Substitutions in a minibinder against a halobacterial DUF192 protein

The starting design is a helical minibinder of 77 residues, and its target is a DUF192 domain-containing protein from Halobacteria. All structures and effects on binding described here come from computation rather than measurement.

Target sequence: MRVVHEPADGDETRTLATDIQMAEGVLAKVRGLRFRRSLPDDYALVFPFGHAGRRDIDMLFVRTSIDVLWISDNRVQQVKTLRPWIGFGLARADCVIELPPGVADGVEAGDRVLVESEDS

Starting design: MNLMKLYEQGASQRDIHRLAYEKFARKNPGGSYREFYRELMREVLEDDEEFVEEFLEIADGPSEEELRRVFEFLMNR

Computed backbone of the complex, before any changes:
């Protein structure tokens, strides 16, 4: 399973992450990346919601900057880098993806980002 | 109250934050946002002294104004 970025302008597709954790349940979503001491470089935490809605992201107890993608129908609605502790953001999305800082550089609203289930 | 247990039981982040603040405010009228978040971290991390020390260093980074903004976001989400 991997997270793939397809730029809207037709530039080359690239892989953002290959170490994917799915935050499926309410408890996993509440915990998020809180208290984590480190993130692997190729890591992503994926928050599937099944439907579009307001998705508030906060950084309370989060130790490092992270890149956050708000996604609806595989299309990026917003991308932000959030500071440790004090970062926050919101957008409507059916899926949110959290990545190590810098991984989403070059991702823009309107691009496609997909979670592919055919990994090795 | 054990905040990690509330997370495990599915309590909302806003409810957890609100309950923790209500407890703090009763004990510490006029307490600062920094004091609140330091106490919150100690409560969450209670028996892991190495972890507590590491997180307290994180809590000393933001200004009081930055902590106020986080507090208001979490209370009003």
């Amino acid at each position: 399973m991997r997270v793939v970025h397809e730029p809207a302008d037709g530039d080359e597709t690239r892989t953002l992450a290959t170490d994917i954790q799915m935050a499926e349940g309410v408890l996993a979503k509440v915990r998020g990346l809180r208290f984590r001491r480190s993130l692997p470089d190729d890591y992503a935490l994926v928050f599937p919601f099944g439907h579009a809605g307001r998705r508030d992201i906060d950084m309370l107890f989060v130790r490092t900057s992270i890149d956050v993608l708000w996604i609806s129908d595989n299309r990026v609605q917003q991308v932000k880098t959030l500071r440790p502790w004090i970062g926050f953001g919101l957008a409507r999305a059916d899926c949110v993806i959290e990545l190590p800082p810098g991984v989403a550089d070059g991702v823009e609203a309107g691009d496609r980002v997909l979670v592919e289930s055919e990994d090795s | 109250m054990n905040l990690m247990k509330l997370y495990e039981q599915g309590a909302s982040q806003r409810d957890i934050h609100r309950l923790a603040y209500e407890k703090f405010a009763r004990k510490n009228p006029g307490g600062s946002y920094r004091e609140f978040y330091r106490e919150l971290m100690r409560e969450v991390l209670e028996d892991d002294e190495e972890f507590v020390e590491e997180f307290l260093e994180i809590a000393d980074g933001p200004s009081e104004e930055e902590l106020r903004r986080v507090f208001e976001f979490l209370m009003n989400r």

The binder's first helix lays Met4 on target Phe35, Tyr7 on Val30 and Glu8 on Leu27, while Gln13 of the second helix touches target Val30 and hydrogen-bonds to Arg34. The third helix presents Tyr37, Leu40, Met41, Val44 and Leu45 to a hydrophobic surface made of the target's loop residues Phe35, Leu60, Phe61 and Trp85. Binder Pro62, with Leu67 and Val70 of the fifth helix, covers target Trp85 and Ile86, and binder Glu66 pairs with target Arg83. At the end of the binder, Phe73, Leu74 and Arg77 reach the target strands carrying Asp56, Asp58 and Phe88.

Each mutant is compared with the incumbent, the best design up to that point.

Mutant 1. F73V on the binder sends predicted binding down relative to the incumbent. In the fifth helix, Phe73 spreads its ring over target Asp56, Ile57, Asp58 and Phe88. The mutant cannot be placed reliably on the target, so its contacts are unknown, but valine is probably too short to cover this strand surface. Phe73 stays.

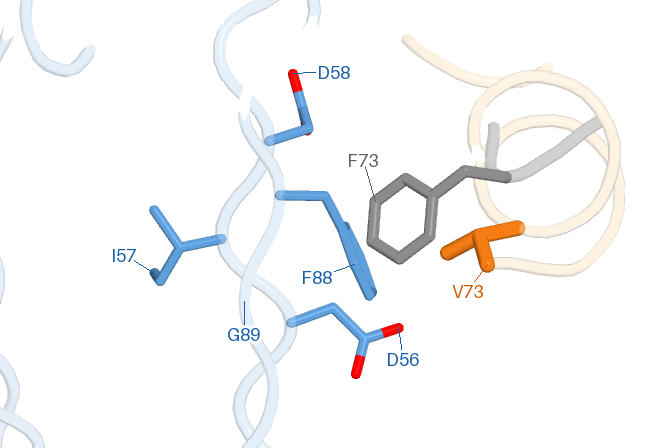
F73V beside target Asp56, Ile57, Asp58 and Phe88, with the old side chain gray, the new one orange and target residues blue. These views use one predicted model apiece and draw its polar contacts as dashes; the discussion ignores those that don't recur across predictions.

Mutant 2. The E66S substitution is predicted to leave the binder less able to bind the target. Glu66, in the fifth helix, forms a salt bridge with target Arg83 and rests against Ile86. Serine has neither the charge nor the reach for this, which may explain why no dependable complex emerges. The glutamate is retained.

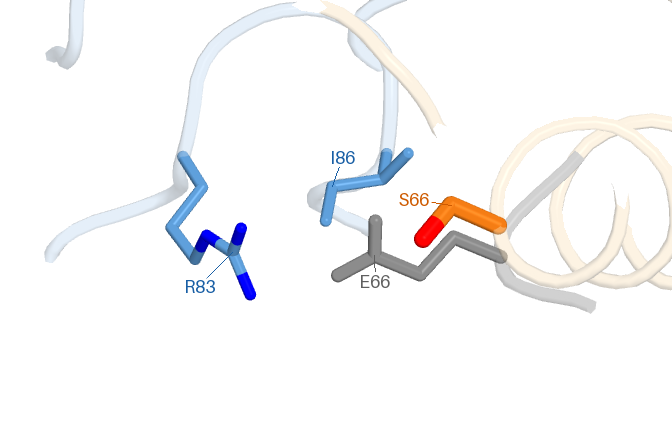
E66S with target Arg83 and Ile86.

Mutant 3. Computationally, the binder carrying G10Q binds comparably to the incumbent. Position 10 lies in the loop after the first helix, where neither glycine nor glutamine keeps steady contact with the target. Binder Gln13 gains a hydrogen bond to the backbone of target Val30, while binder Tyr7 loses its packing on that residue. The shifts may offset each other, and the substitution is not carried forward.

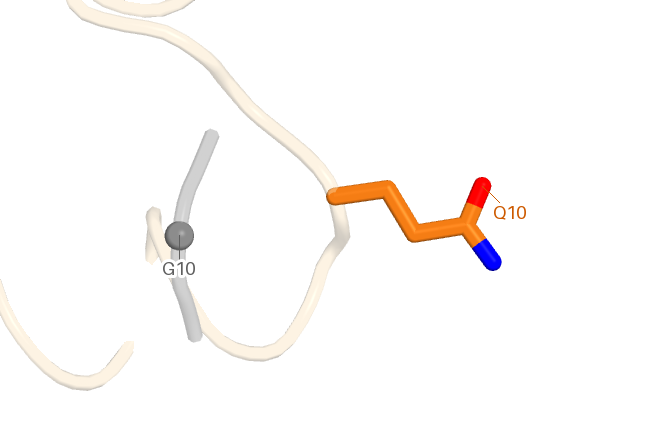
G10Q, with no target residue near enough to be drawn.

Mutant 4. For the binder carrying F55Q, modelled association with the target is on par with the incumbent. Phe55, in the fourth helix, only grazes target Arg63, whereas glutamine packs against it. Meanwhile, packing is lost between binder Met4 and target Phe35, and between binder Arg77 and target Asp58. A polar side chain seems acceptable beside the arginine but brings no net benefit, and Phe55 remains.

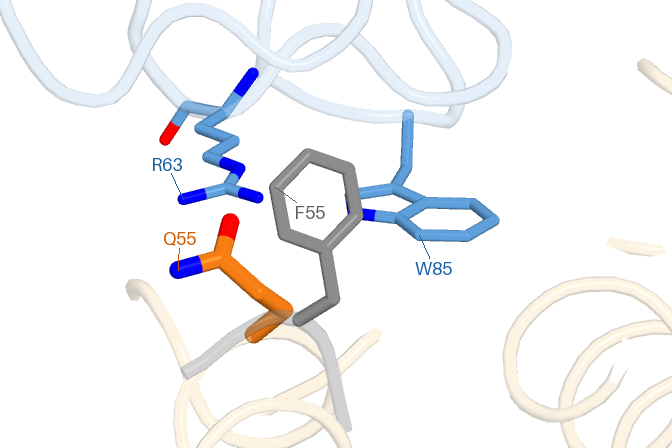
F55Q with target Arg63 and Trp85.

Mutant 5. With Y37F and F73D together, the predicted affinity declines. Tyr37, in the third helix, lies against target Leu60 and Trp85, and phenylalanine preserves its ring while removing the hydroxyl. Aspartate at binder position 73 removes a ring and would bring negative charge toward target Asp56 and Asp58. That looks the more damaging change, but the mutant has no trustworthy pose and the effects are not separated. Neither substitution is kept.

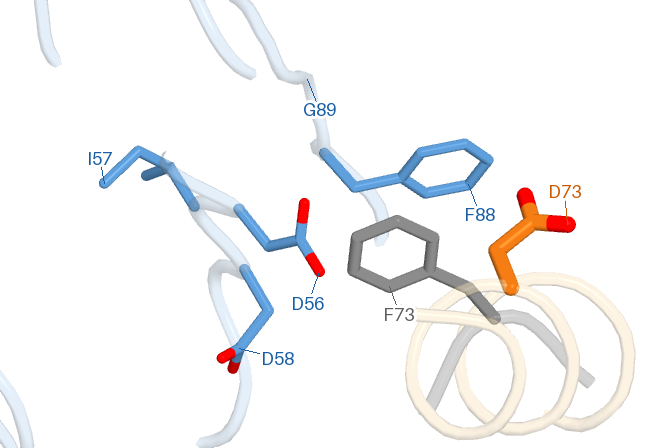
F73D with target Asp56, Ile57, Asp58 and Phe88.

Mutant 6. The affinity prediction for Y7F with A59Y is a decline from the incumbent. Binder Tyr7 rests on target Val30, while Ala59, in the fourth helix, has no lasting target contact. One substitution removes only a hydroxyl, and the other replaces a methyl group with a bulky aromatic side chain. With the bound arrangement uncertain, this pair alone cannot show which is responsible, and both are set aside.

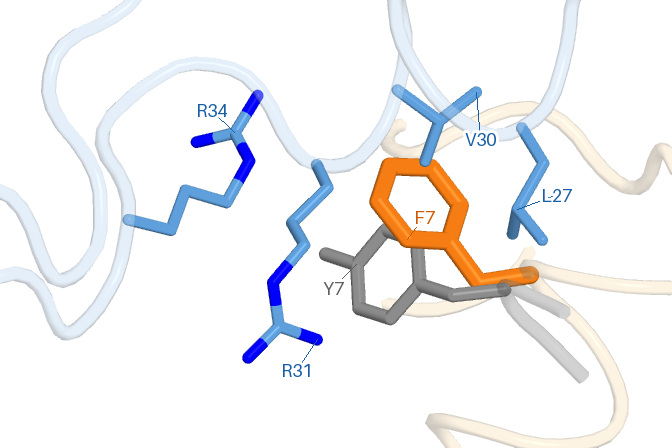
Y7F with target Leu27, Val30, Arg31 and Arg34.

Mutant 7. F73L on the binder lowers computed binding against the incumbent. Leucine is hydrophobic and longer than valine, yet it too yields no convincing complex. The target surface around Asp56 and Phe88 appears to need the breadth of a flat ring as well as nonpolar character. The incumbent stands.

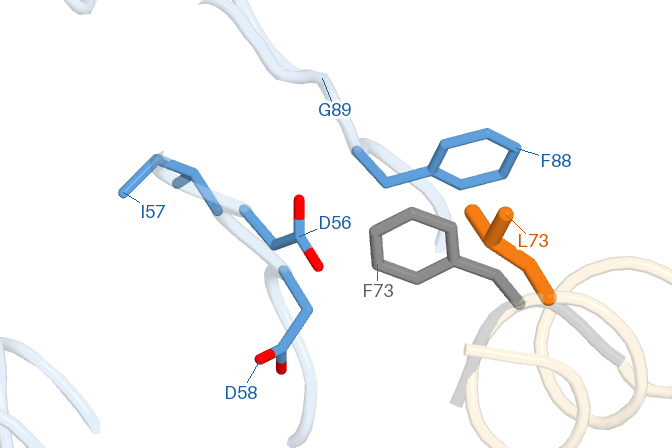
F73L with target Asp56, Ile57, Asp58 and Phe88.

Mutant 8. The M41H substitution is expected to leave the binder less able to engage the target. Met41, in the third helix, contacts target Phe61 and Trp85, and its flexible nonpolar chain can adapt to their rings. Histidine is more rigid and more polar, and either property could spoil the fit, although no reliable pose is available to show how. The substitution is dropped.

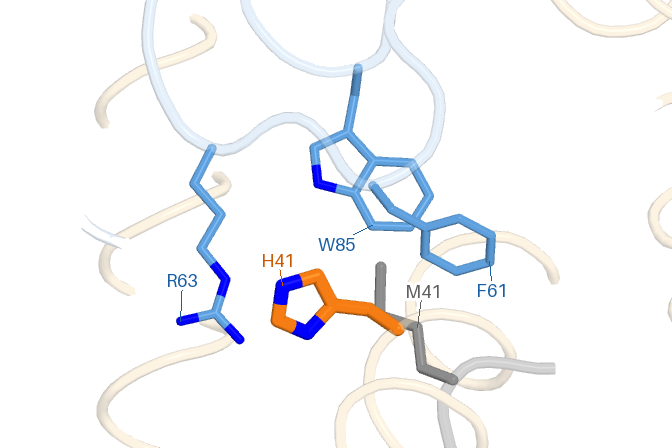
M41H with target Phe61, Arg63 and Trp85.

Mutant 9. In the calculation, the binder carrying G10F binds about as well as the incumbent. The new ring finds no steady partner on the target, although binder Tyr7 gains packing on target Phe35. Since glycine, glutamine and phenylalanine all perform alike, this loop position seems to contribute little to recognition. Gly10 stays.

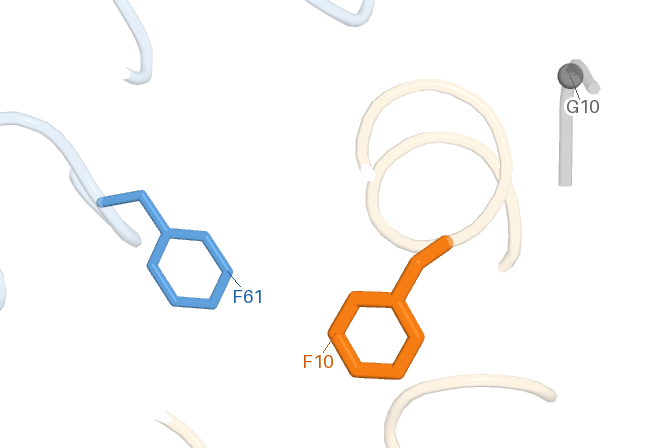
G10F with target Phe61.

Mutant 10. For the binder carrying A59Y alone, predicted association is disfavored relative to the incumbent. This substitution could therefore account for the decline of mutant 6 without help from Y7F. Contacts do not explain the result, since binder Ala59 has no steady ones and the mutant has no settled pose. Tyrosine may simply be a poor fit at a site suited to a small nonpolar residue, and it is not kept.

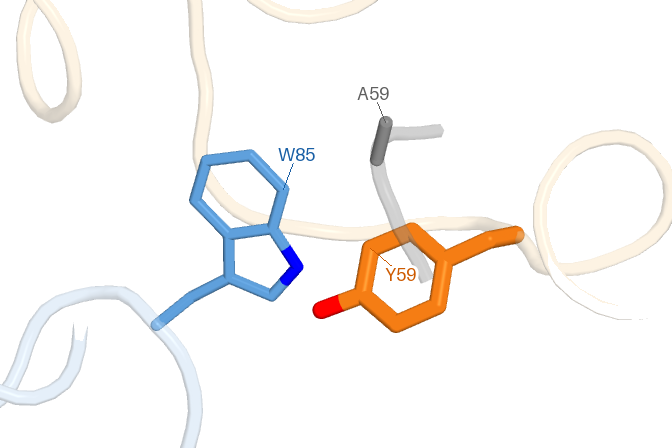
A59Y with target Trp85.

Mutant 11. For the M41F mutant, the computed affinity declines. Phenylalanine might seem a natural partner for target Phe61 and Trp85, which the methionine touches, but no well-defined complex results. As both a polar and a nonpolar ring fare poorly here, shape is a likelier obstacle than polarity. The incumbent is unchanged.

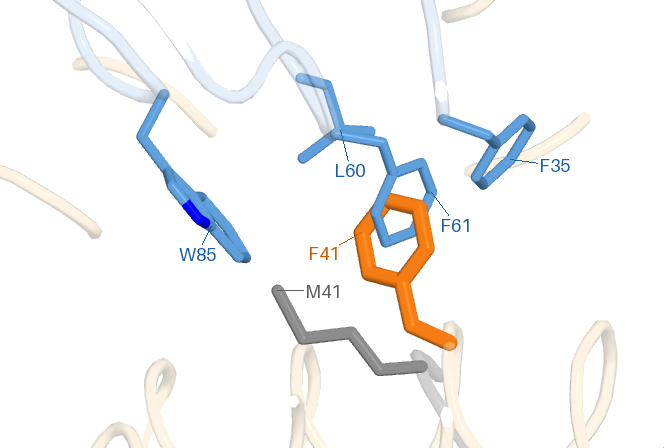
M41F with target Phe35, Leu60, Phe61 and Trp85.

Mutant 12. The affinity forecast for R77N is a drop from the incumbent. Arg77, the binder's last residue, packs along target Asp56 and Asp58, hydrogen-bonding to the backbone of the former and making a salt bridge with the latter. Short, neutral asparagine cannot supply that charge pairing and probably lacks the reach for the rest. The mutant's placement is uncertain, and arginine is retained.

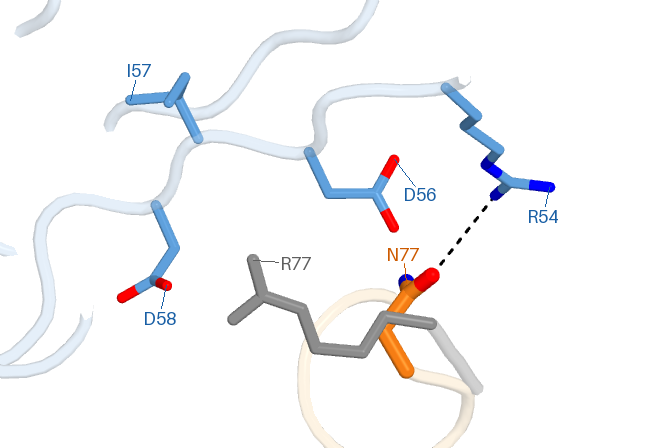
R77N with target Arg54, Asp56, Ile57 and Asp58.

Mutant 13. H17D on the binder takes predicted binding below the incumbent's. His17, in the second helix, only brushes target Leu60, and the mutant gives no reliable structure of the complex, so contacts explain little. A carboxylate may be costly to shield from water beside a hydrophobic loop, and aspartate is also a poor helix former. His17 stays.

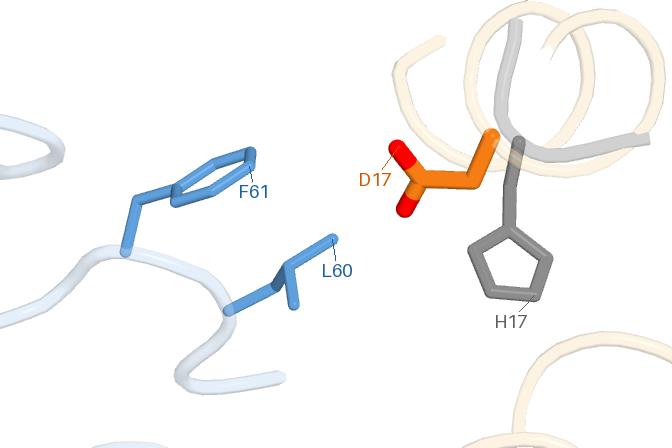
H17D with target Leu60 and Phe61.

Mutant 14. The A59S substitution is predicted to weaken the binder's hold on the target. Again there is no steady alanine contact to lose and no dependable mutant pose to inspect. Serine adds only a hydroxyl, so bulk alone is unlikely to explain both this result and that of tyrosine. The fourth helix may need a residue here that is at once small, nonpolar and helix-favoring. Alanine is kept.

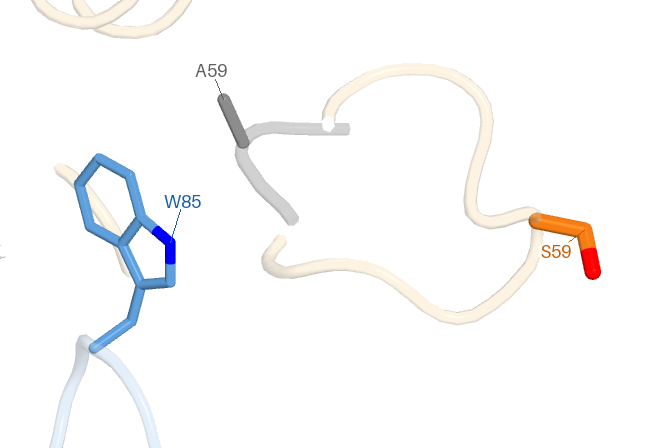
A59S with target Trp85.

Mutant 15. Computationally, the binder carrying F51M binds far more favorably than the incumbent. Phe51, in the fourth helix, makes only glancing contact with target Arg63, whereas methionine packs against both Arg63 and Phe35. Binder Leu45 also gains contact with target Phe61, and binder Glu50 forms a salt bridge with target Arg37. The flexible chain plausibly fits where the rigid ring cannot, letting its neighbors settle onto the target's loops. This mutant becomes the incumbent.

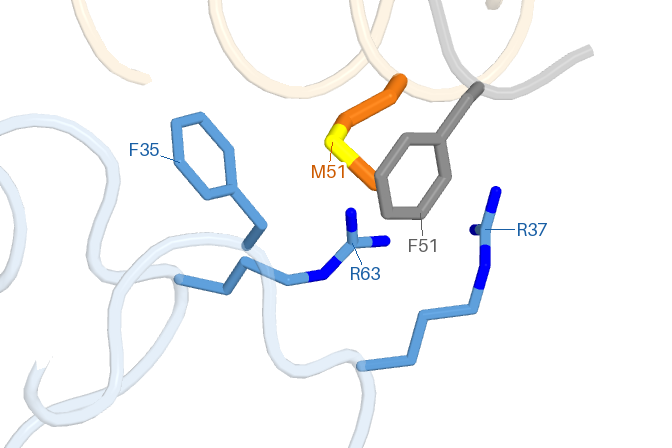
F51M with target Phe35, Arg37 and Arg63.

Mutant 16. For the binder carrying Y7F and V44M, modelled association is favored over the incumbent. Where Tyr7 touches only target Val30, Phe7 lies against Val30, Arg31, Arg34 and Phe35, perhaps because a ring without a hydroxyl is easier to bury. In the third helix, Met44 keeps the valine's contact with target Phe61 but gives up Phe35. Binder Gln13 shifts its packing from target Val30 to Leu60, which binder His17 now also engages. Binder Phe73 loses target Ile57, and binder Arg77 loses its hydrogen bond to the Asp56 backbone. Neither substitution can be credited alone, and both join F51M in the incumbent.

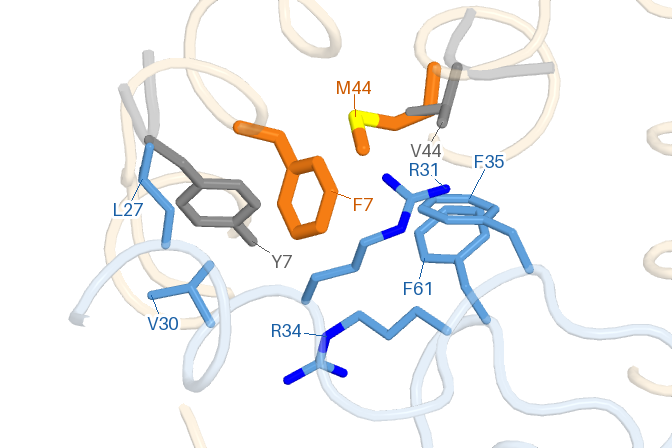
Y7F and V44M with target Val30, Arg31, Arg34, Phe35 and Phe61.

Mutant 17. For the M41I mutant, the predicted affinity improves. In the current incumbent, Met41 rests on target Trp85, and isoleucine does the same, so the local contacts do not explain the gain. Elsewhere, binder Phe55 picks up target Phe35. Taken with the histidine and phenylalanine mutants, the result suggests that this site prefers an aliphatic chain, and compact isoleucine may give up less freedom on binding than methionine. M41I is carried forward.

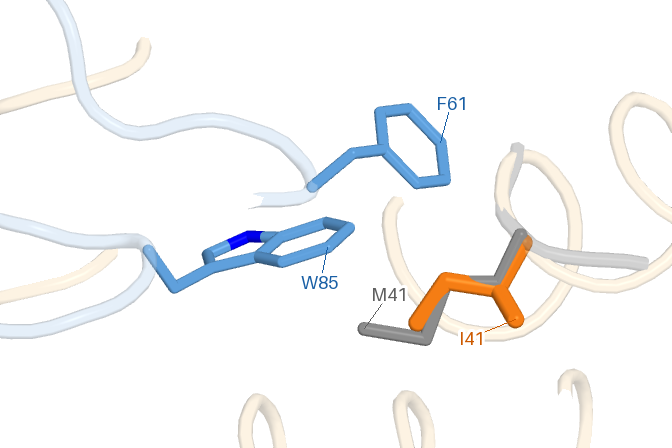
M41I with target Phe61 and Trp85.

Mutant 18. The affinity prediction for F73N is a decline from the incumbent. Phe73 now covers target Asp56, Phe88 and Gly89, of which asparagine retains only Phe88, and binder Arg69 and Val70 lose their own contacts with that ring. Binder Leu40 and Phe55 gain packing on target Phe61 and Val62 respectively, and binder Arg77 no longer sits near the like charge of target Arg54. These changes apparently cannot make up for the missing aromatic surface, and Phe73 stays.

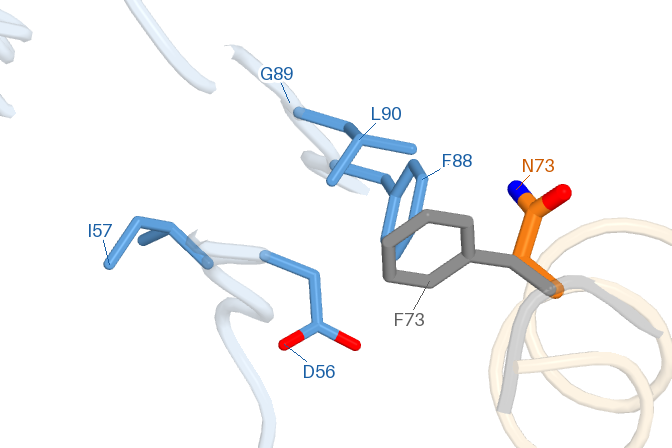
F73N with target Asp56, Ile57, Phe88 and Gly89.

Mutant 19. V70W on the binder sends predicted binding far below the incumbent's. Val70, in the fifth helix, sits against target Ile86 and Phe88, and tryptophan keeps both while reaching Asp58 and Leu60. Binder Asp48 gains a salt bridge with target Arg37, and binder Phe55 and Ile58 gain contacts with target Val62 and Trp85 respectively. However, binder Gln13 loses target Arg34 and Asp58, and binder Tyr37 loses target Leu60. The large indole may displace better-fitting partners, so that added contacts make a poorer interface. Valine is retained.

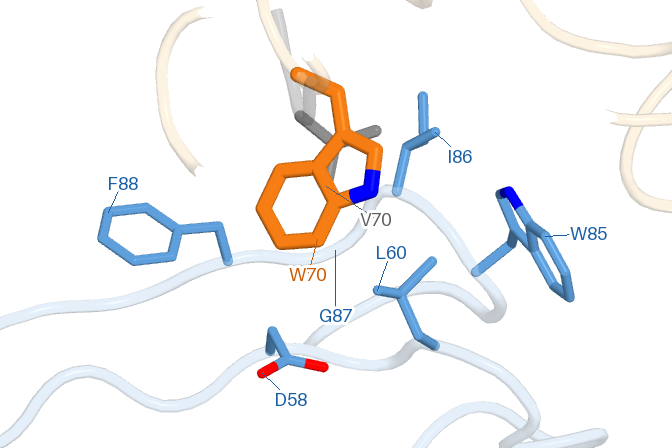
V70W with target Asp58, Leu60, Ile86 and Phe88.

The best design overall is mutant 17, which carries Y7F, M41I, V44M and F51M. It is predicted to bind far better than the starting design, and its interface is modelled with confidence.

Final design: MNLMKLFEQGASQRDIHRLAYEKFARKNPGGSYREFYRELIREMLEDDEEMVEEFLEIADGPSEEELRRVFEFLMNR

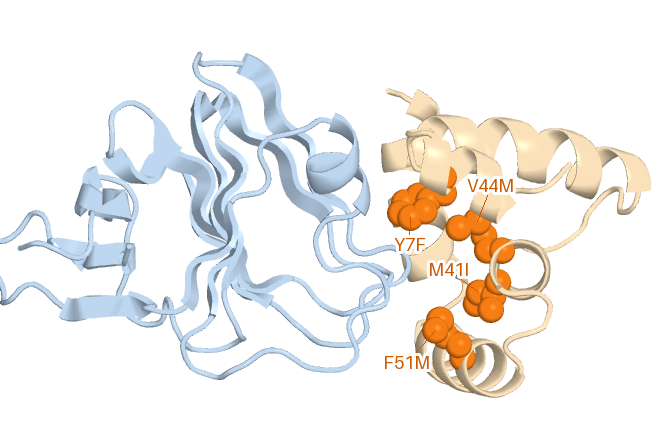
The whole final complex, with the target pale blue, the binder pale orange and the side chains that differ from the start as orange spheres.

The predictions favor a binder that covers the target's Phe35, Leu60, Phe61 and Trp85 with nonpolar side chains of suitable shape. On the binder, that means flexible methionine at 51, aliphatic isoleucine at 41 and, as a pair, phenylalanine at 7 with methionine at 44. Small alanine suits position 59, which meets target Trp85 in the final complex. Around target Phe88, the predictions favor an aromatic ring at binder position 73 and compact valine at 70. They also favor long charged residues, with Glu66 facing target Arg83 and Arg77 facing the target's strand aspartates.

Binder position 10 appears tolerant, as does 55 toward glutamine in the starting design. The changes predicted to weaken binding are rings at 41, smaller nonaromatic residues at 73, serine or tyrosine at 59, aspartate at 17, short neutral residues at 66 or 77, and the bulk of tryptophan at 70.